# Minibinder variants against a Streptomyces allene oxide cyclase barrel-like protein

The binder covers a stretch of β-strands and their flanking loops, where a hydrophobic patch is bordered by polar and often acidic residues. This surface belongs to an allene oxide cyclase barrel-like domain-containing protein from Streptomyces, and the sequence shown may be one domain of it.

Target: MSAATGLAALLVCSHPASASSSTTPVPEPEAVFELVARQTQISSIDVDGSSGPSQGDEIVVSGDLIFGSATVGNFGEVCTMTRTAPLDEFDLQCAGSLTLAQGQITFQGQFTVTGAGPGDINFAITGGTGSYKTARGFIHAANVSDTDTQLTVHLIR

The binder has 75 residues and three helices.

Starting binder: SRMERILRVFEALGDMFPYSDSVGAFLRRAFYAVVDESGLSEEEKARFKAEFDAHLERRKEYRLRERAEHGEPPQ

In silico complex, binder last:
Amino acid sequence: MSAATGLAALLVCSHPASASSSTTPVPEPEAVFELVARQTQISSIDVDGSSGPSQGDEIVVSGDLIFGSATVGNFGEVCTMTRTAPLDEFDLQCAGSLTLAQGQITFQGQFTVTGAGPGDINFAITGGTGSYKTARGFIHAANVSDTDTQLTVHLIR
Amino acid sequence: SRMERILRVFEALGDMFPYSDSVGAFLRRAFYAVVDESGLSEEEKARFKAEFDAHLERRKEYRLRERAEHGEPPQ
Repeated sequence: MSAATGLAALLVCSHPASASSSTTPVPEPEAVFELVARQTQISSIDVDGSSGPSQGDEIVVSGDLIFGSATVGNFGEVCTMTRTAPLDEFDLQCAGSLTLAQGQITFQGQFTVTGAGPGDINFAITGGTGSYKTARGFIHAANVSDTDTQLTVHLIR
Repeated sequence: SRMERILRVFEALGDMFPYSDSVGAFLRRAFYAVVDESGLSEEEKARFKAEFDAHLERRKEYRLRERAEHGEPPQ
């Protein structure tokens, strides 16, 4: 059988010390692994050509997924401004997909942005295809450079 | 002030995404419209616009340096 791709090869368990627990498996705990999303294309879409920020405006991003030093896939994400009032606090709804050798993982989440930033960014995993067809869990995202975001994927299958 | 809070949100929004001319132009146009429709003096409007432009320029400089480190040609 084909081996799992780089994403599926990472499994972190709180009890890999098999000596401490029975050998009886429990339901699969979340697999935790990290990717870097390196953004390579980005643009904005002004829904109605209006001068201020508008509900429905979008920022569209795509790029590479990197595991260690290897490119292992790609991603796309659309963030839509769902609220632009008051003007010192915006809501953005983001949704996207990670495309990997063994299938896709889909995600979404809403964030409120203030002058202190968006806070902790977590996307709900909404499903997938192929090896990820039963995927649930969440993805934590943290910007690490202008082009790179570290994704910590908490995958439950 | 209210305009300072708005400036910080636009800066924070921009910081969530890599710099690009498309996103930079979108944010500048949106912020300028907010400033232009304010009741501020022309001097204050110019000051806030300049402050946001400087923020975008710092972001552009970081992007160019990072792309050079990855072996990519400058934008």

All structures and binding effects here are computed, not measured. Each design makes one swap in the baseline, the best binder so far.

## 1. V9T

Binder V9, in helix 1, rests against target D88, F90 and T114. With threonine, predicted affinity rises, and the swap joins the baseline. T9 keeps those contacts and hydrogen-bonds to the backbone of target D88 and G115. This partly polar site may prefer a compact residue less greasy than valine.

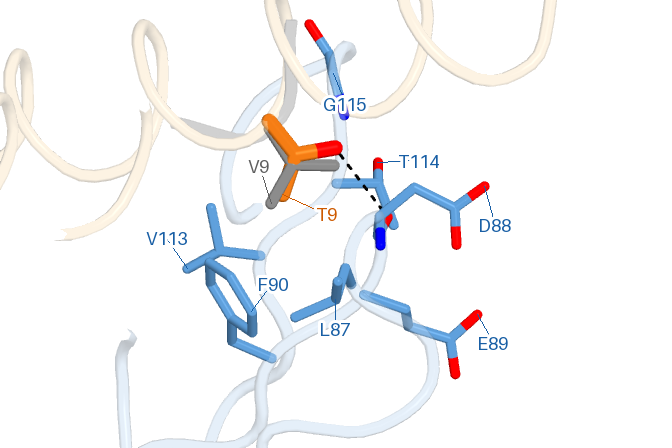
V9T, with the old side chain in gray, the new one in orange and target residues, including D88, F90, T114 and G115, in blue. The close-ups each come from a single predicted structure, whose polar contacts are dashed; the discussion ignores those that don't recur across predictions.

## 2. Y62V

In helix 3, binder Y62 lies against target D146. The calculation favors valine, which is carried forward. V62 only grazes that aspartate, so the gain may come from removing a bulky ring beside a charged group.

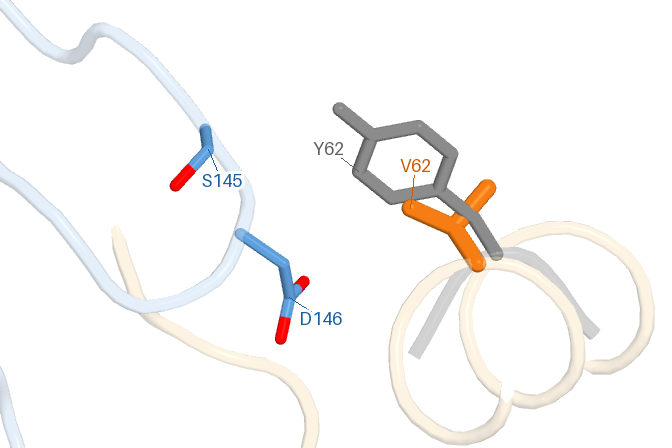
Y62V beside target S145 and D146.

## 3. D15N

Binder D15, in helix 1, hydrogen-bonds through its backbone to target N143. Predicted affinity is about the same with asparagine, so the baseline stands. The bond persists, as expected for one that does not use the side chain.

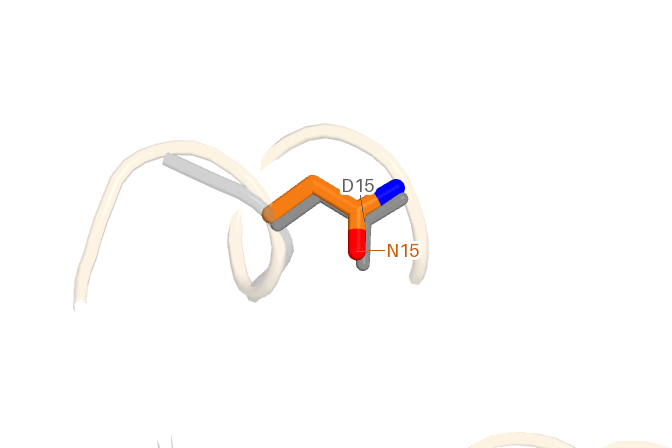
D15N, with no target residue near enough to draw.

## 4. T9W

Binder T9 touches target D88, F90 and T114 and bonds to the backbone of D88 and G115. With tryptophan the modelled interaction gets far weaker, and threonine stays. The complex cannot be modelled reliably, leaving the new contacts unknown. The large indole probably does not fit.

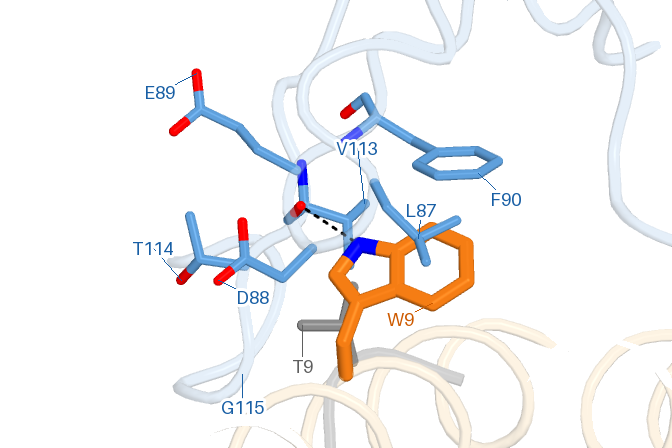
T9W among target D88, F90, T114 and G115.

## 5. F17M

From the loop after helix 1, binder F17 reaches target I42, I59, V61, C79 and L92. Predicted affinity falls with methionine, and the swap is dropped. M17 retains only target I42 and I59, suggesting that a slim, flexible chain fills this hydrophobic patch less well than a ring.

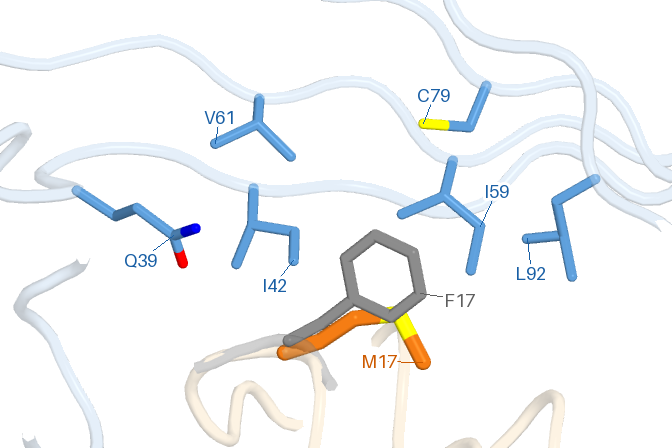
F17M with target I42, I59, V61, C79 and L92.

## 6. T9A

Alanine replaces binder T9, removing the hydroxyl near the backbone of target D88 and G115. The modelled interaction hardly changes, and T9 is retained. A9 touches target D88 and T114 but loses F90 and the hydrogen bonds, so those bonds appear dispensable. Small size with modest hydrophobicity may matter more.

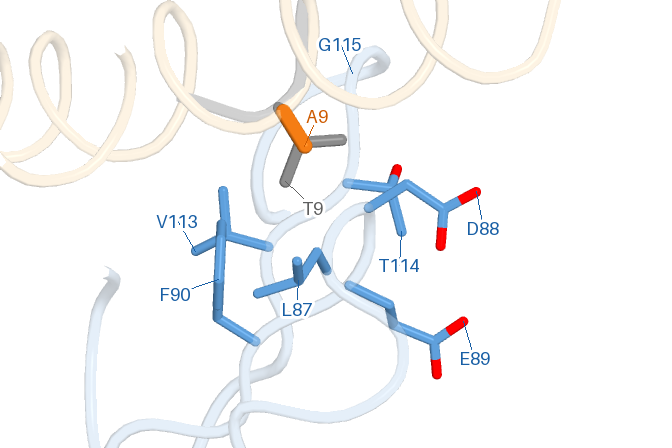
T9A near target D88, F90 and T114.

## 7. Y32H

Binder Y32, in helix 2, has no lasting contact with the target. The calculation is indifferent to histidine, leaving the baseline as it is. H32 makes no steady contact either, which probably explains the result.

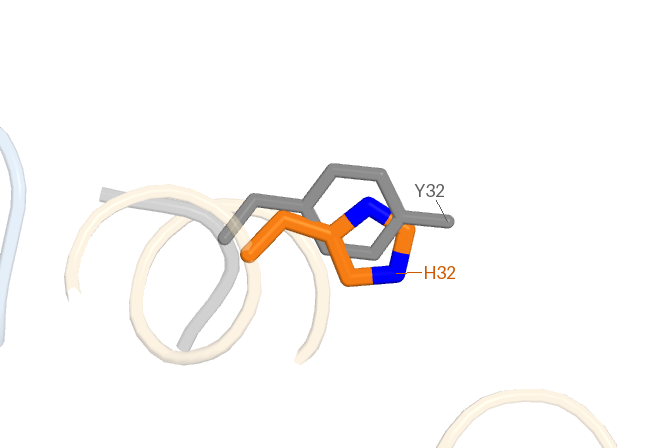
Y32H, with no target residue within drawing range.

## 8. R63S

In the current baseline, binder R63 of helix 3 only brushes target D146 and T147. The modelled interaction gets stronger with serine, and the swap is kept. S63 hydrogen-bonds to target D146, while binder R67 gains contact with target T147. A short, well-placed donor may serve better here than a long, loosely engaged cation.

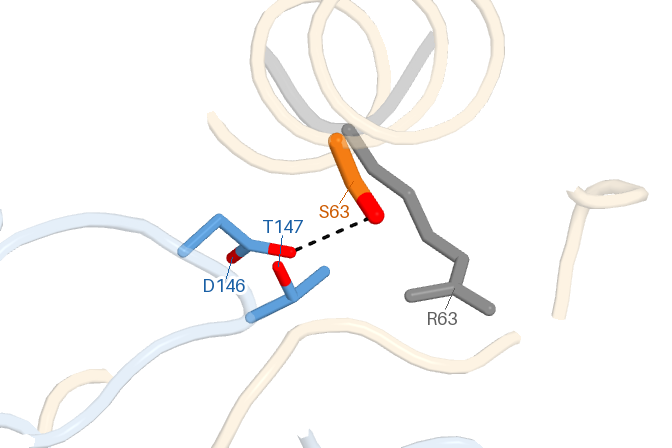
R63S next to target D146 and T147.

## 9. R2H

Binder R2, at the start of helix 1, makes glancing contact with target L87. Predicted affinity holds level with histidine, and R2 remains. H2 has no persistent partner, suggesting that the original contact contributes little.

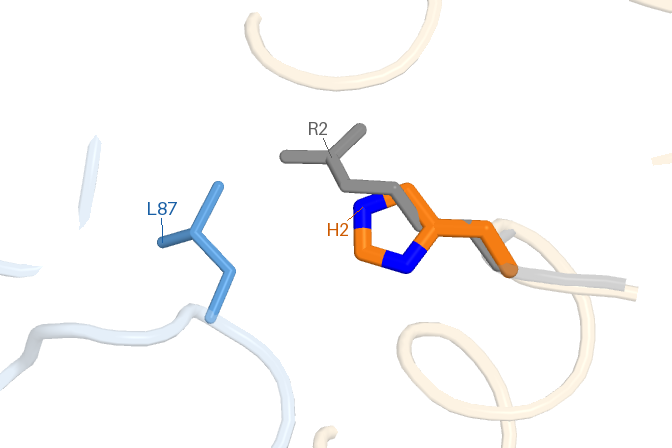
R2H and target L87.

## 10. L13V

In helix 1, binder L13 sits against target F90 and L92. Valine is neither favored nor disfavored and is not adopted. V13 keeps target F90 and trades L92 for V113, while binder F26 picks up target M81. This repacking may offset the shorter side chain.

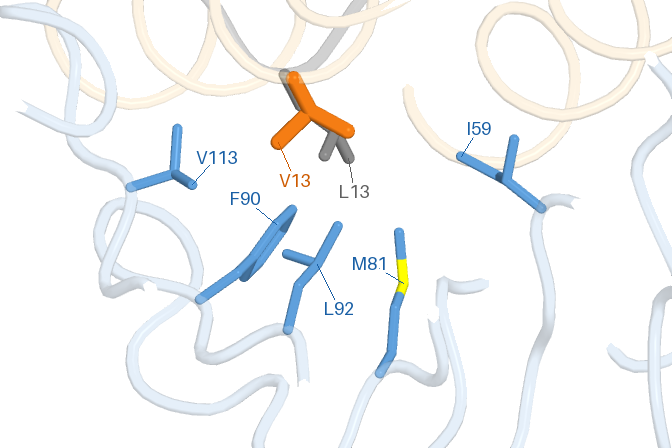
L13V among target M81, F90, L92 and V113.

## 11. F26M

Binder F26, in helix 2, leans on target S44 and D57. Methionine leaves predicted affinity essentially unchanged, so F26 stays. M26 contacts target S44 and I59, and binder R29 gains a salt bridge to target D46. An aromatic ring seems unnecessary at this more polar site.

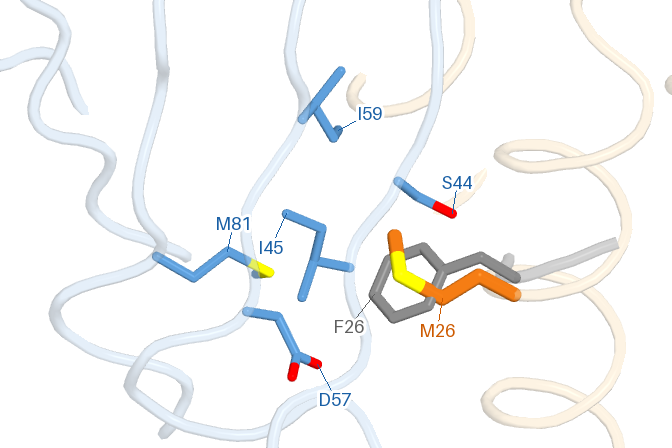
F26M with target S44, D57 and I59.

## 12. M16N

At the end of helix 1, binder M16 contacts target V113 and P118. The modelled interaction is about as strong with asparagine, and the baseline is unchanged. N16 instead meets target F111, and its backbone bonds to target N143. Binder R29 also pairs with target D46, while binder A30 loses a backbone bond to target S51. These gains and losses may cancel.

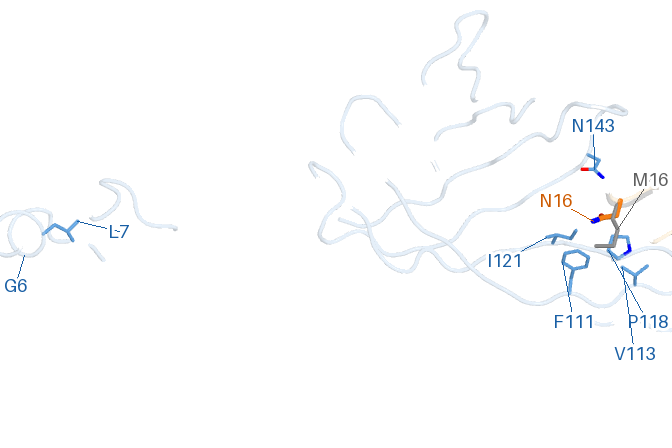
M16N near target F111, V113, P118 and N143.

## 13. D15Y

Binder D15 has only marginal contact with target N143 in the current baseline. Tyrosine makes little difference to predicted affinity and is not carried forward. Y15 bonds to target N143 through its backbone, as asparagine does, so side-chain identity seems unimportant here.

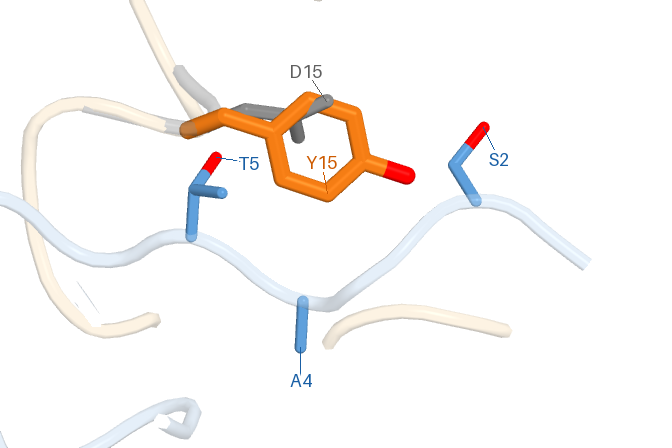
D15Y alongside target S2, A4 and T5.

## 14. H70K

Binder H70, in helix 3, touches and hydrogen-bonds to target R38. The calculation rates lysine about equally, so H70 remains. K70 forms a salt bridge with target D148 and hydrogen bonds with target S145 and T147, but it also lies against the positive R38. That repulsion, along with contacts lost elsewhere, may offset the new bonds.

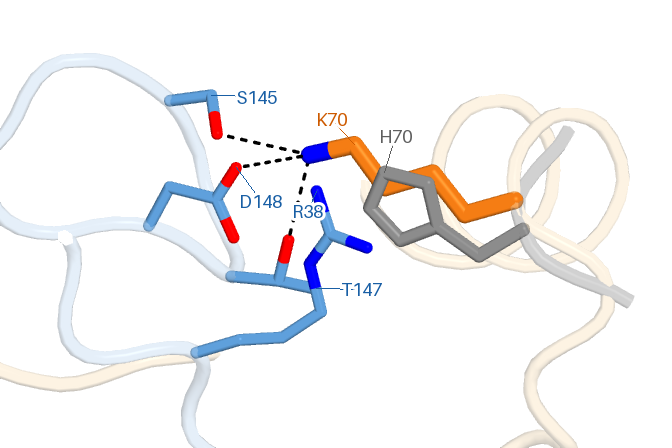
H70K with target R38, S145, T147 and D148.

## 15. E72L

In the loop after helix 3, binder E72 skims target R38, Q39 and T40. Predicted affinity is higher with leucine, which enters the baseline. L72 settles against target R38 and T40, plausibly using their nonpolar portions. Binder R67 also shifts from target T147 to T40, bonding to its backbone, so neighboring adjustments may contribute.

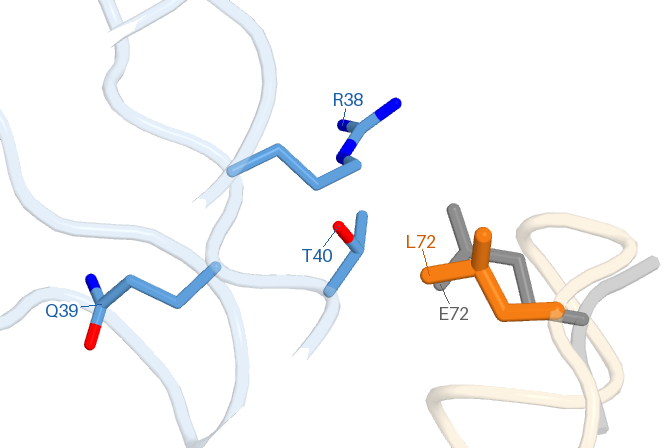
E72L beside target R38, Q39 and T40.

## 16. H70F

Binder H70 now touches target R38 and T147 and hydrogen-bonds to the latter. With phenylalanine, predicted affinity scarcely moves, and histidine is kept. F70 lies against target R38 and D148 without that bond, suggesting that ring contact can stand in for it.

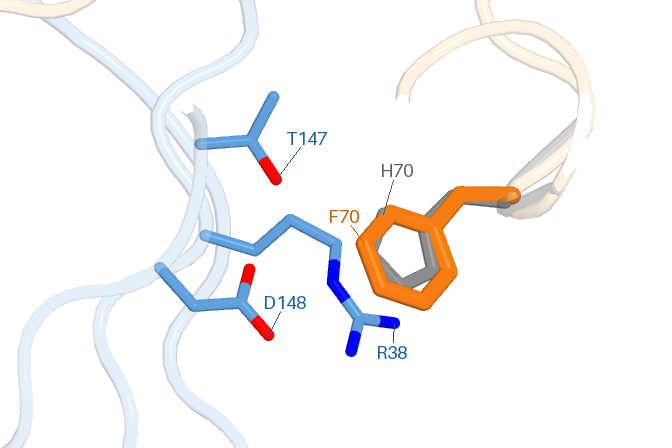
H70F near target R38, T147 and D148.

## The best design and what the target wants

The best design is V9T+Y62V+R63S+E72L. Its predicted affinity is far higher than that of the starting binder, and its interface is modelled with confidence.

Final binder: SRMERILRTFEALGDMFPYSDSVGAFLRRAFYAVVDESGLSEEEKARFKAEFDAHLERRKEVSLRERAEHGLPPQ

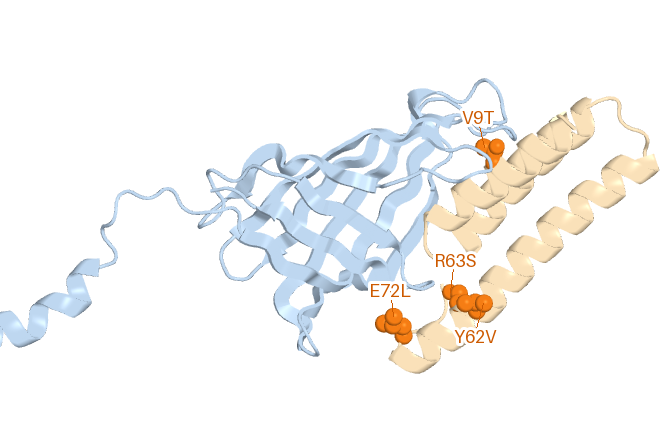
The final complex, with the target in pale blue, the binder in pale orange and side chains that differ from the start as orange spheres.

In the model, binder F10, L13, M16, F17 and V23 form the hydrophobic center of the interface. The predictions favor phenylalanine over methionine at binder position 17, where the ring reaches target I59, V61, C79 and L92. Binder positions 13, 16 and 26 tolerate the alternatives tried. Around this center, binder R5, R29 and R59 pair with target D88, D46 and D146, respectively, although no swap tests those salt bridges directly.

Along the rest of the binder, the predictions favor a small residue, threonine or alanine, at position 9. Near target D146 they favor short side chains, valine at binder position 62 and serine at 63, and against target R38 and T40 they favor a nonpolar leucine at binder position 72. The swaps at binder positions 2, 15, 32 and 70 offer no clear predicted gain, even when they add polar bonds. The changes to avoid, by these calculations, are trading the ring at binder position 17 for a slimmer chain and, above all, placing a bulky residue at position 9.